A surface that mixes greasy side chains with charges and exposed backbone poses an awkward chemical problem. Covering the greasy parts releases water, but any polar group buried along the way needs a new partner. A 69-residue minibinder faced that problem against a TrkA-C domain protein from Methanomicrobiaceae.

Target sequence: MPGIGTKYELDTEKGDRVSIIYMEGEGVQLYVRSGSGDYCSADLTPPEARRIGNVLTGAILETDEEEICMVFSSFADLKVKMHTFKLGDRTSGKTIGDLNIRSSTGVTVVAVSRKGQSIFNPSPSFRFETNDSVLVIGNAEQMKRFEEEFVR

Starting binder: GKRKVEFHFQLESQEDGRVRVRITDEKGKVRVIILPAKPGFKIEDPDDIAELVLDNRFEIQQTIREMLQ

Here is the predicted structure of the unmutated complex.
Amino acid sequence: MPGIGTKYELDTEKGDRVSIIYMEGEGVQLYVRSGSGDYCSADLTPPEARRIGNVLTGAILETDEEEICMVFSSFADLKVKMHTFKLGDRTSGKTIGDLNIRSSTGVTVVAVSRKGQSIFNPSPSFRFETNDSVLVIGNAEQMKRFEEEFVR
Amino acid sequence: GKRKVEFHFQLESQEDGRVRVRITDEKGKVRVIILPAKPGFKIEDPDDIAELVLDNRFEIQQTIREMLQ
């Protein structure tokens, strides 16, 4: 039955406890206990809970085994693609600006994920490392150029 | 490398400012989600689409993960 909260609990390896209670449609209560201390809590709106979840996962729409391509369409039948790529040695040590990604391909780098942490809308001075995952956006031709020049 | 998987996102603006998203995978599996969008969201603007995806990435990623199973 809607109206009753769902509780999730996690004991961390370092001895803390996190408890999450959410009521469908009404938001989230977050409880944290450090060690054997008292709980601290916060009430989060649904948008705030979503934002925190996004930060906690560091996710930019990738899985361990798949490169995800999202093709967006509307009434205009214009297709925009967003695609995640894992970067390798071609880009390592170079910045977005050094590579001239937007000017040479038309593709925009929307986010970069490194070791579970994401940087959104990275500046041209952001420097890539091997195994960074990037989320990029562009049309089909732009995406093909990006992949050929910087991923393969 | 990783296997490439494609999802089609058909977007439709709602009267209340949300965006209805119909997600179809290569096997024909379909999921529909409704996402909040910023005021003035332009469904054909790549920058607005990117912002929508980033703001809702947890729900989108969970939907995609479920569809991949």

The effect of each edit was inferred from modelling, so structures and outcomes alike were computed, not measured. Each design was made from, and compared with, the best so far, called the baseline. The first baseline was the starting binder, which could not be placed on the target with confidence.

## Design 1: Arg57

The Arg57 to Trp variant, edited in the binder's helix, was predicted to bind less avidly than the baseline. A flexible positive side chain became a bulky aromatic one, but neither version had a reliable pose to explain the difference. The edit was dropped.

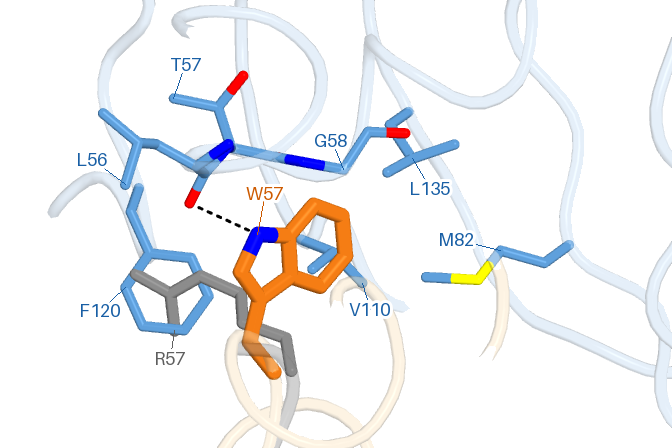
Arg57 to Trp near target Thr57, Gly58 and Phe120, with the old binder laid onto the new pose, the old side chain gray, the new one orange and target residues blue. Throughout, dashed lines are the polar contacts of just the one model drawn; the text counts only contacts that most of the models share.

## Design 2: Leu54

Changing Leu54 to Ala in the same helix decreased predicted affinity. Alanine offers less hydrophobic surface, but with the placement still uncertain, no lost contact could be blamed. Leu54 stayed.

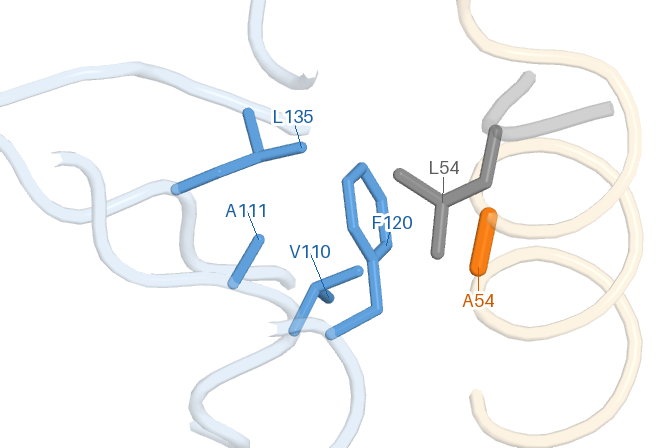
Leu54 to Ala, with target Val110, Phe120 and Leu135.

## Design 3: Pro46

According to the model, Pro46 to Gln, early in the helix, greatly increased binding. A credible pose appeared, with Gln46 hydrogen bonding to target Thr108 and the backbone of Gly106 and Ile137, while also resting against Ile137. Glutamine's amide can both donate and accept hydrogen bonds, which proline's ring cannot, and this probably anchored the helix. This design became the baseline.

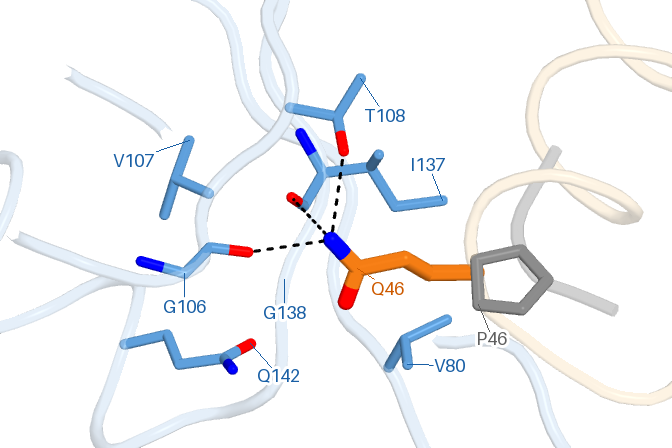
Pro46 to Gln, with target Gly106, Thr108 and Ile137.

## Design 4: Phe58

Predicted affinity after Phe58 to Met, further along the helix, was roughly maintained. Phenylalanine had lain against target Val55 and Gly58, whereas methionine reached only Val55. The ring seemed dispensable, but with no gain, the baseline stood.

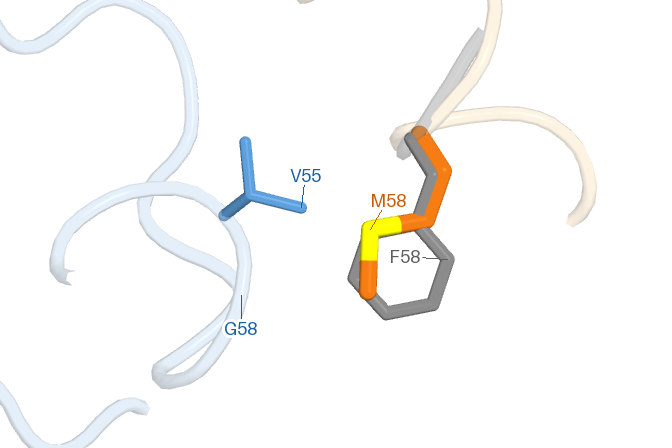
Phe58 to Met, with target Val55 and Gly58.

## Design 5: Leu11 and Gln69

The variant combining Leu11 to Trp, in the binder's first strand, and Gln69 to Met, at its tail, was expected to bind less well. Leu11 had packed against target Phe72 and shared a backbone hydrogen bond with Ser73. Tryptophan kept Phe72 and reached Ser74 but lost that bond, while position 69 made no lasting contact either way. The large ring may have disturbed strand pairing, though neither edit was tested alone. Both were discarded.

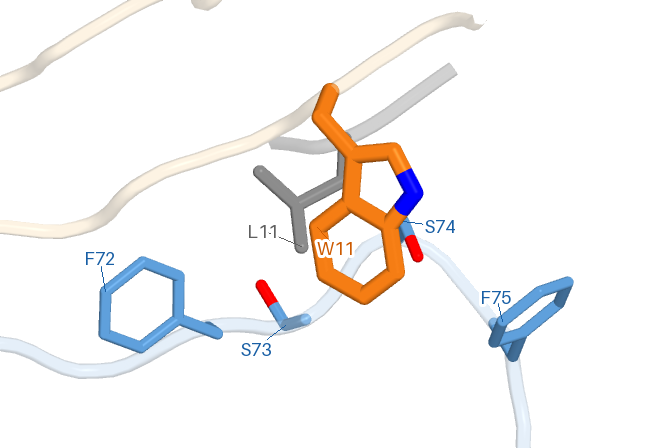
Leu11 to Trp, with target Phe72, Ser73 and Ser74.

## Design 6: Gln46 and Arg65

Introducing Gln46 to Leu and Arg65 to Val, both in the helix, lowered computed affinity. Leu46 touched target Val80 and Ile137 but could not replace glutamine's hydrogen bonds, and neighbouring binder Asp47 lost its salt bridge to target Arg102. Position 65 only grazed the target before and after. The lost polar contacts were the likelier cause, although the pairing left that unproven. Neither edit was kept.

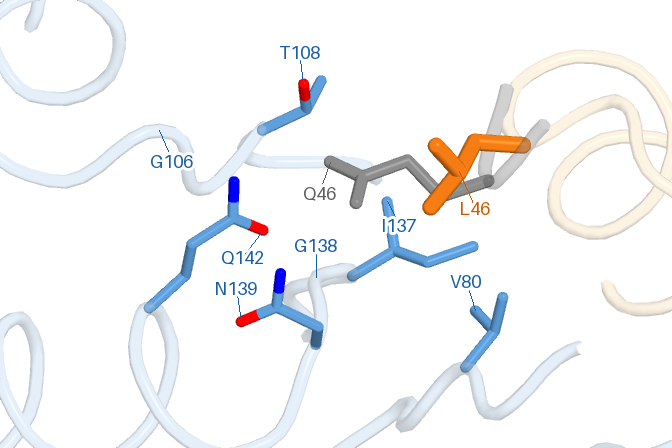
Gln46 to Leu, with target Val80, Thr108 and Ile137.

## Design 7: Gln10

In the model, Gln10 to Leu in the first strand left binding essentially unaffected. Glutamine had only brushed target Ser73, and leucine settled against it. Covering a small polar residue probably offered little hydrophobic reward, and the baseline was unchanged.

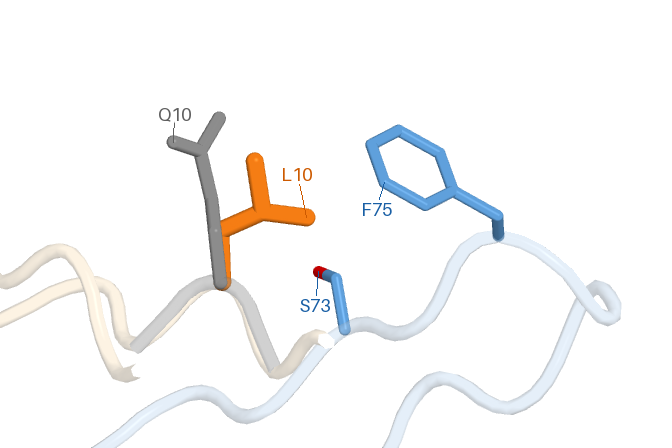
Gln10 to Leu, with target Ser73 and Phe75.

## Design 8: Val53 and Glu59

With two helix edits, Val53 to Tyr and Glu59 to Asp, predicted affinity increased. Val53 had contacted target Phe72 and Met82. Tyrosine lay against Met70, Met82 and Leu135 and hydrogen bonded to the backbone of Ala59, suiting a greasy patch with a polar rim. Asp59 formed a salt bridge with target Arg50, where the longer glutamate had found no steady partner. Either edit could have driven the gain, and both entered the baseline.

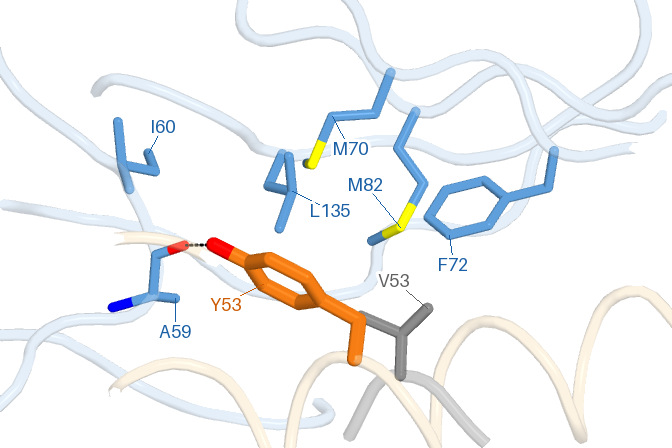
Val53 to Tyr, with target Ala59, Met70, Met82 and Leu135.

## Design 9: Leu54 and Arg57

The variant carrying Leu54 to Gly and Arg57 to Gln in the helix was predicted to bind about as well as the baseline. Glycine gave up most of leucine's packing on target Val110 and Phe120. Arginine had hydrogen bonded to the backbone of target Asn54 and Thr57, and glutamine did so with Asn54 and Ala59. New packing by binder Ile49 and Phe58 may have offset the losses. Neither edit was adopted.

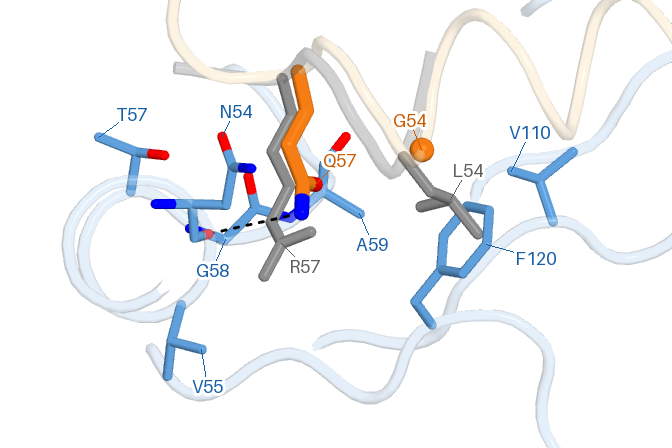
Leu54 to Gly and Arg57 to Gln, with target Asn54, Ala59, Val110 and Phe120.

## Design 10: Leu11 and Phe58

Introducing Leu11 to Phe in the strand and Phe58 to Leu in the helix reduced predicted affinity. Phe11 kept leucine's contacts with target Phe72 and Ser73 and added Ser74, while position 58 still met target Asn54. Next door, however, binder Gln10 lost its hold on Ser73 and Ser74. A ring at position 11 may again have crowded the strand, but the second edit prevented a firm assignment. Both were dropped.

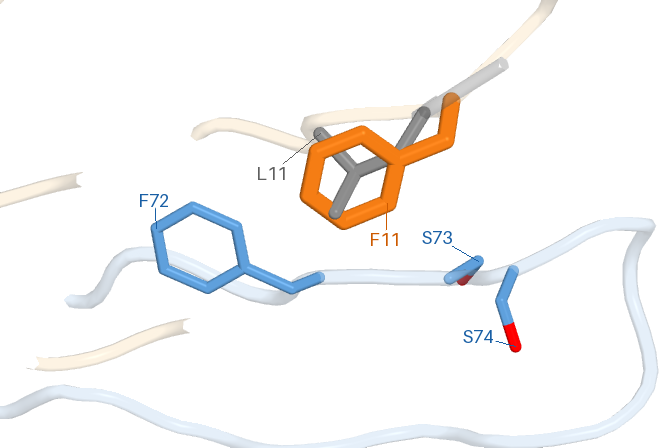
Leu11 to Phe, with target Phe72, Ser73 and Ser74.

## Design 11: Gln10 and Arg57

According to the model, Gln10 to Asp in the strand with Arg57 to Trp in the helix sharply decreased binding. The shorter aspartate lost the hydrogen bond that glutamine made to target Ser73 in this baseline. Tryptophan lay on target Gly58 and Ala59, abandoning arginine's hydrogen bonds to Asn54 and Thr57. Either loss could have mattered, although Trp57 had also fared poorly alone in the uncertain first design. Neither edit survived.

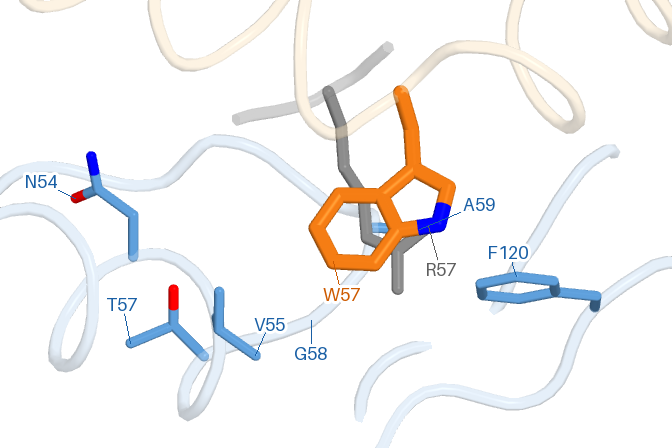
Arg57 to Trp, with target Asn54, Thr57, Gly58 and Ala59.

## Design 12: Gln10

Computed affinity following Gln10 to Leu, now on the baseline containing Tyr53 and Asp59, increased. Leucine surrendered the hydrogen bond to target Ser73 but packed against both Ser73 and Phe75, and binder Glu12 also reached Phe75. That aromatic partner, missing from leucine's contacts in design 7, plausibly explained why the same edit now paid off. Leu10 joined the baseline.

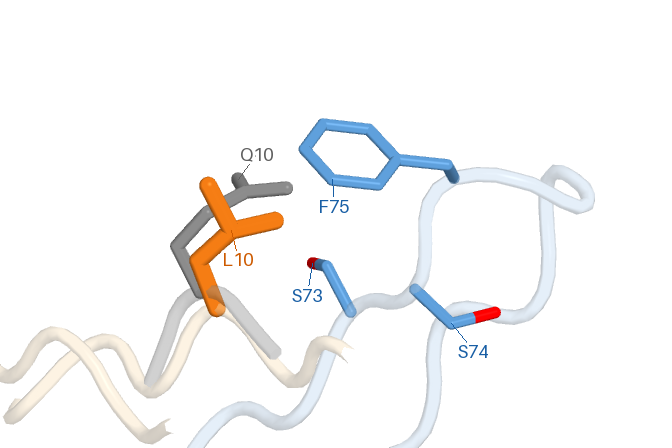
Gln10 to Leu, with target Ser73, Ser74 and Phe75.

## Design 13: Asp47

The Asp47 to Leu variant, altered early in the helix, was expected to bind far less avidly. Aspartate had formed a salt bridge with target Arg102 and a hydrogen bond with Thr108. Leucine could supply neither, and the binder no longer had a dependable pose, suggesting that these contacts helped position it. Asp47 stayed.

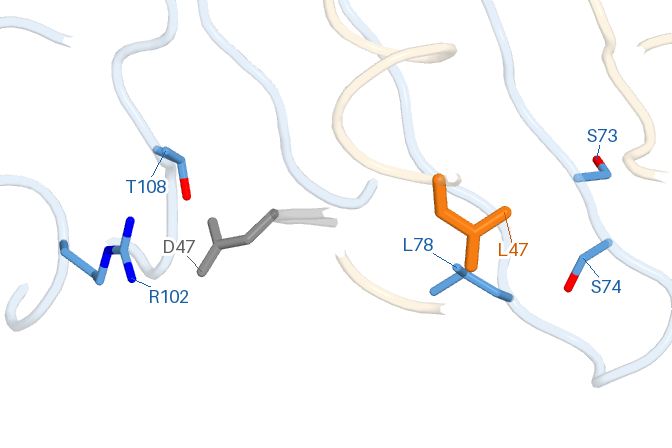
Asp47 to Leu near target Arg102 and Thr108, with the variant laid onto the earlier design's pose.

## Design 14: Asp55

Changing Asp55 to Leu in the helix left predicted affinity about the same. This was the same chemical swap as before, but binder position 55 bonded to target Asn54 through its backbone, which leucine preserved. The side chain apparently mattered little, and the baseline stood.

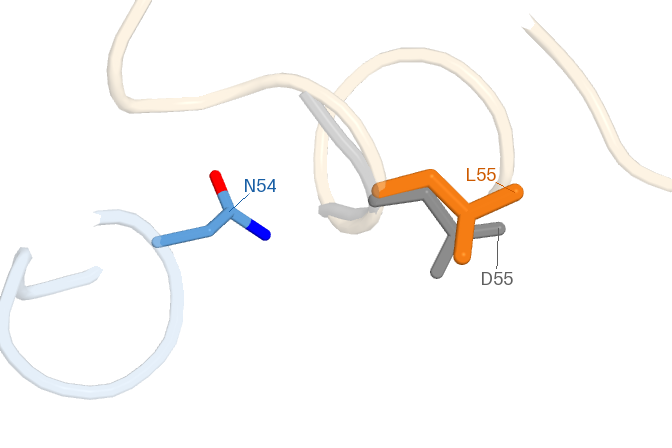
Asp55 to Leu, with target Asn54.

## Design 15: Ala50

In the model, Ala50 to Val in the helix greatly decreased binding. Alanine had sat against target Val110, and valine added Ile137. Yet binder Gln46 lost its hydrogen bond to target Gly106, and binder Asp47 its bond to Thr108. The branched side chain probably wedged the helix away from these partners, so the edit was rejected.

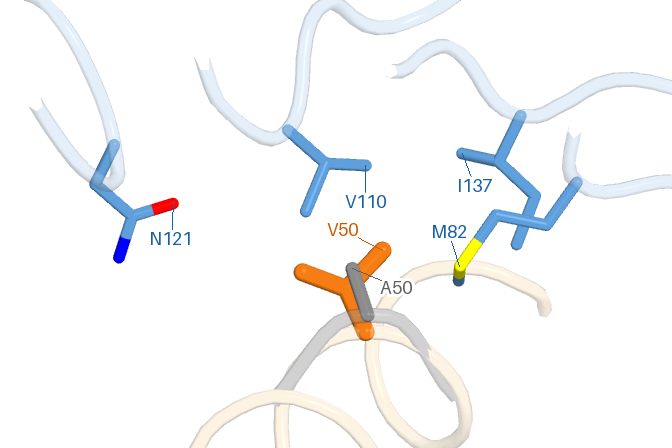
Ala50 to Val, with target Val110 and Ile137.

## Design 16: Glu6 and Phe9

Predicted affinity after Glu6 to Leu and Phe9 to Glu, both in the first strand, fell steeply. Glu6 had rested on target Cys69, while Phe9 had packed against Met70 and Phe72 and paired its backbone with Val71 and Ser73. The variant had no trustworthy pose. Putting a charge against those greasy residues was a plausible cause, but the edit at position 6 could also have contributed. Both were discarded.

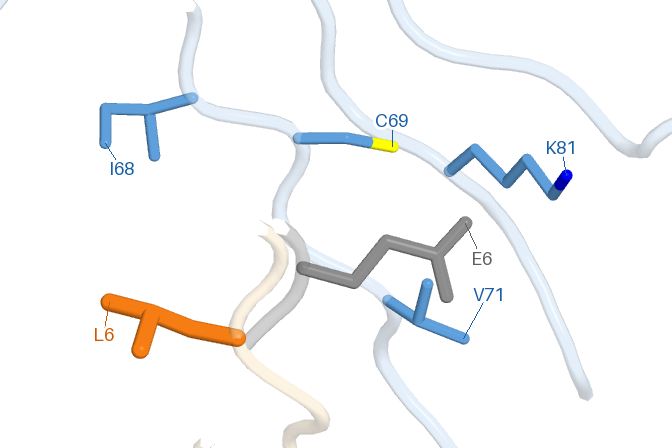
Glu6 to Leu near target Cys69, Val71 and Lys81, with the variant laid onto the earlier design's pose.

## Design 17: Glu6

The Glu6 to Phe variant, with only this strand position changed, was predicted to bind much less avidly. Both side chains touched target Cys69, so the local contacts did not explain the drop, though binder Leu10 lost target Phe75 further along. Glutamate had paired with target Lys81 in some earlier designs, so its charge may have helped even without a salt bridge in this baseline. Glu6 stayed.

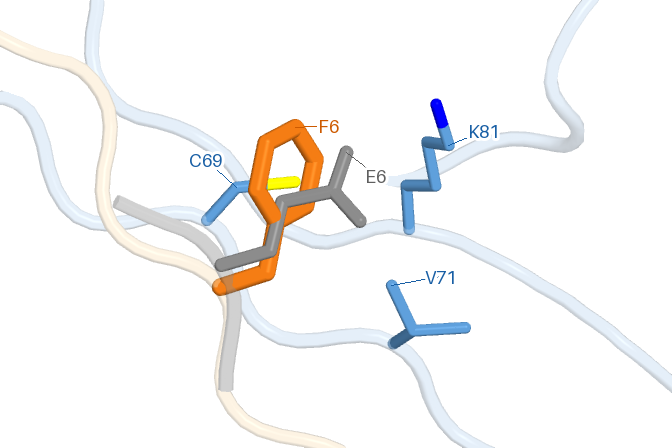
Glu6 to Phe, with target Cys69, Val71 and Lys81.

## Design 18: Val5

Introducing Val5 to Ile in the first strand left modelled affinity essentially unchanged. Both residues packed against target Glu66 and made backbone hydrogen bonds with Glu67 and Cys69. Both are beta-branched and suit a strand, and the extra carbon found no new partner. The edit was not kept.

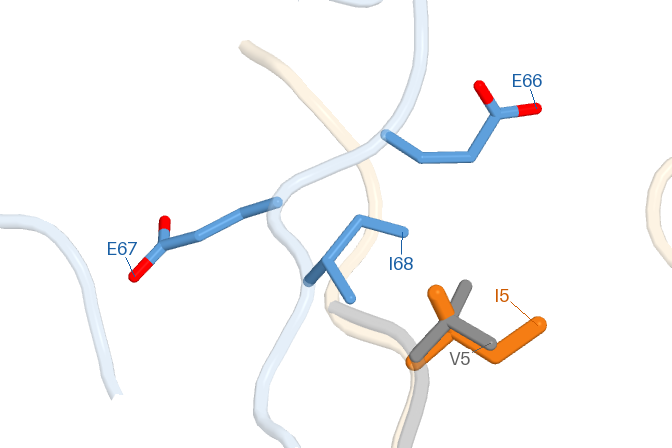
Val5 to Ile, with target Glu66, Glu67 and Ile68.

## What the predictions favor

The best binder overall was design 12, carrying Gln10 to Leu, Pro46 to Gln, Val53 to Tyr and Glu59 to Asp. It had a confidently modelled interface and was predicted to bind far better than the start.

Final binder: GKRKVEFHFLLESQEDGRVRVRITDEKGKVRVIILPAKPGFKIEDQDDIAELYLDNRFDIQQTIREMLQ

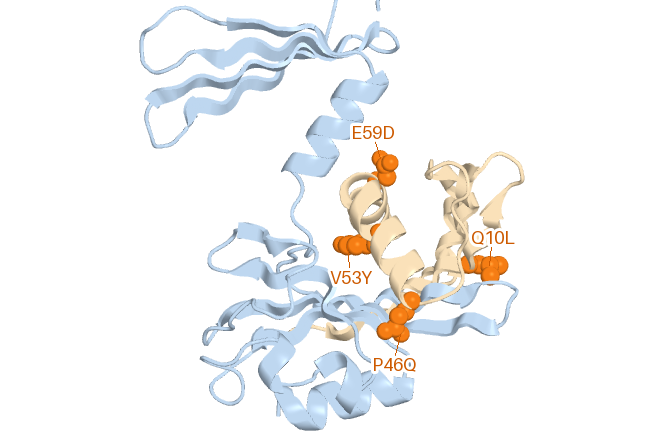
The final complex, with the target pale blue, the binder pale orange and side chains that differ from the start as orange spheres.

The predictions favored a binder that gripped this target with both a strand and a helix. The strand paired its backbone along target Glu65 to Ser73, with binder Phe9 covering target Met70 and Phe72, and binder Leu10 reaching target Phe75. Glutamate was preferred at binder position 6 and leucine at 11, where aromatic replacements appeared only in designs with weaker predicted binding.

The helix needed a polar anchor: binder Gln46 for target Thr108 and the nearby backbone, and binder Asp47 for target Arg102. Beside it, position 50 did better as a small alanine. Binder Tyr53, on the target's Met70, Met82 and Leu135 patch, and binder Asp59, opposite target Arg50, were favored as a pair. Binder positions 5, 55 and 58 tolerated the single edits tried.

The changes to avoid were greasy replacements for the polar anchor, extra bulk at binder position 50, hydrophobic residues at 6, and probably a charge at 9 or tryptophan at 57. Added hydrophobic surface looked useful where it met a hydrophobic partner and left the helix's anchor intact.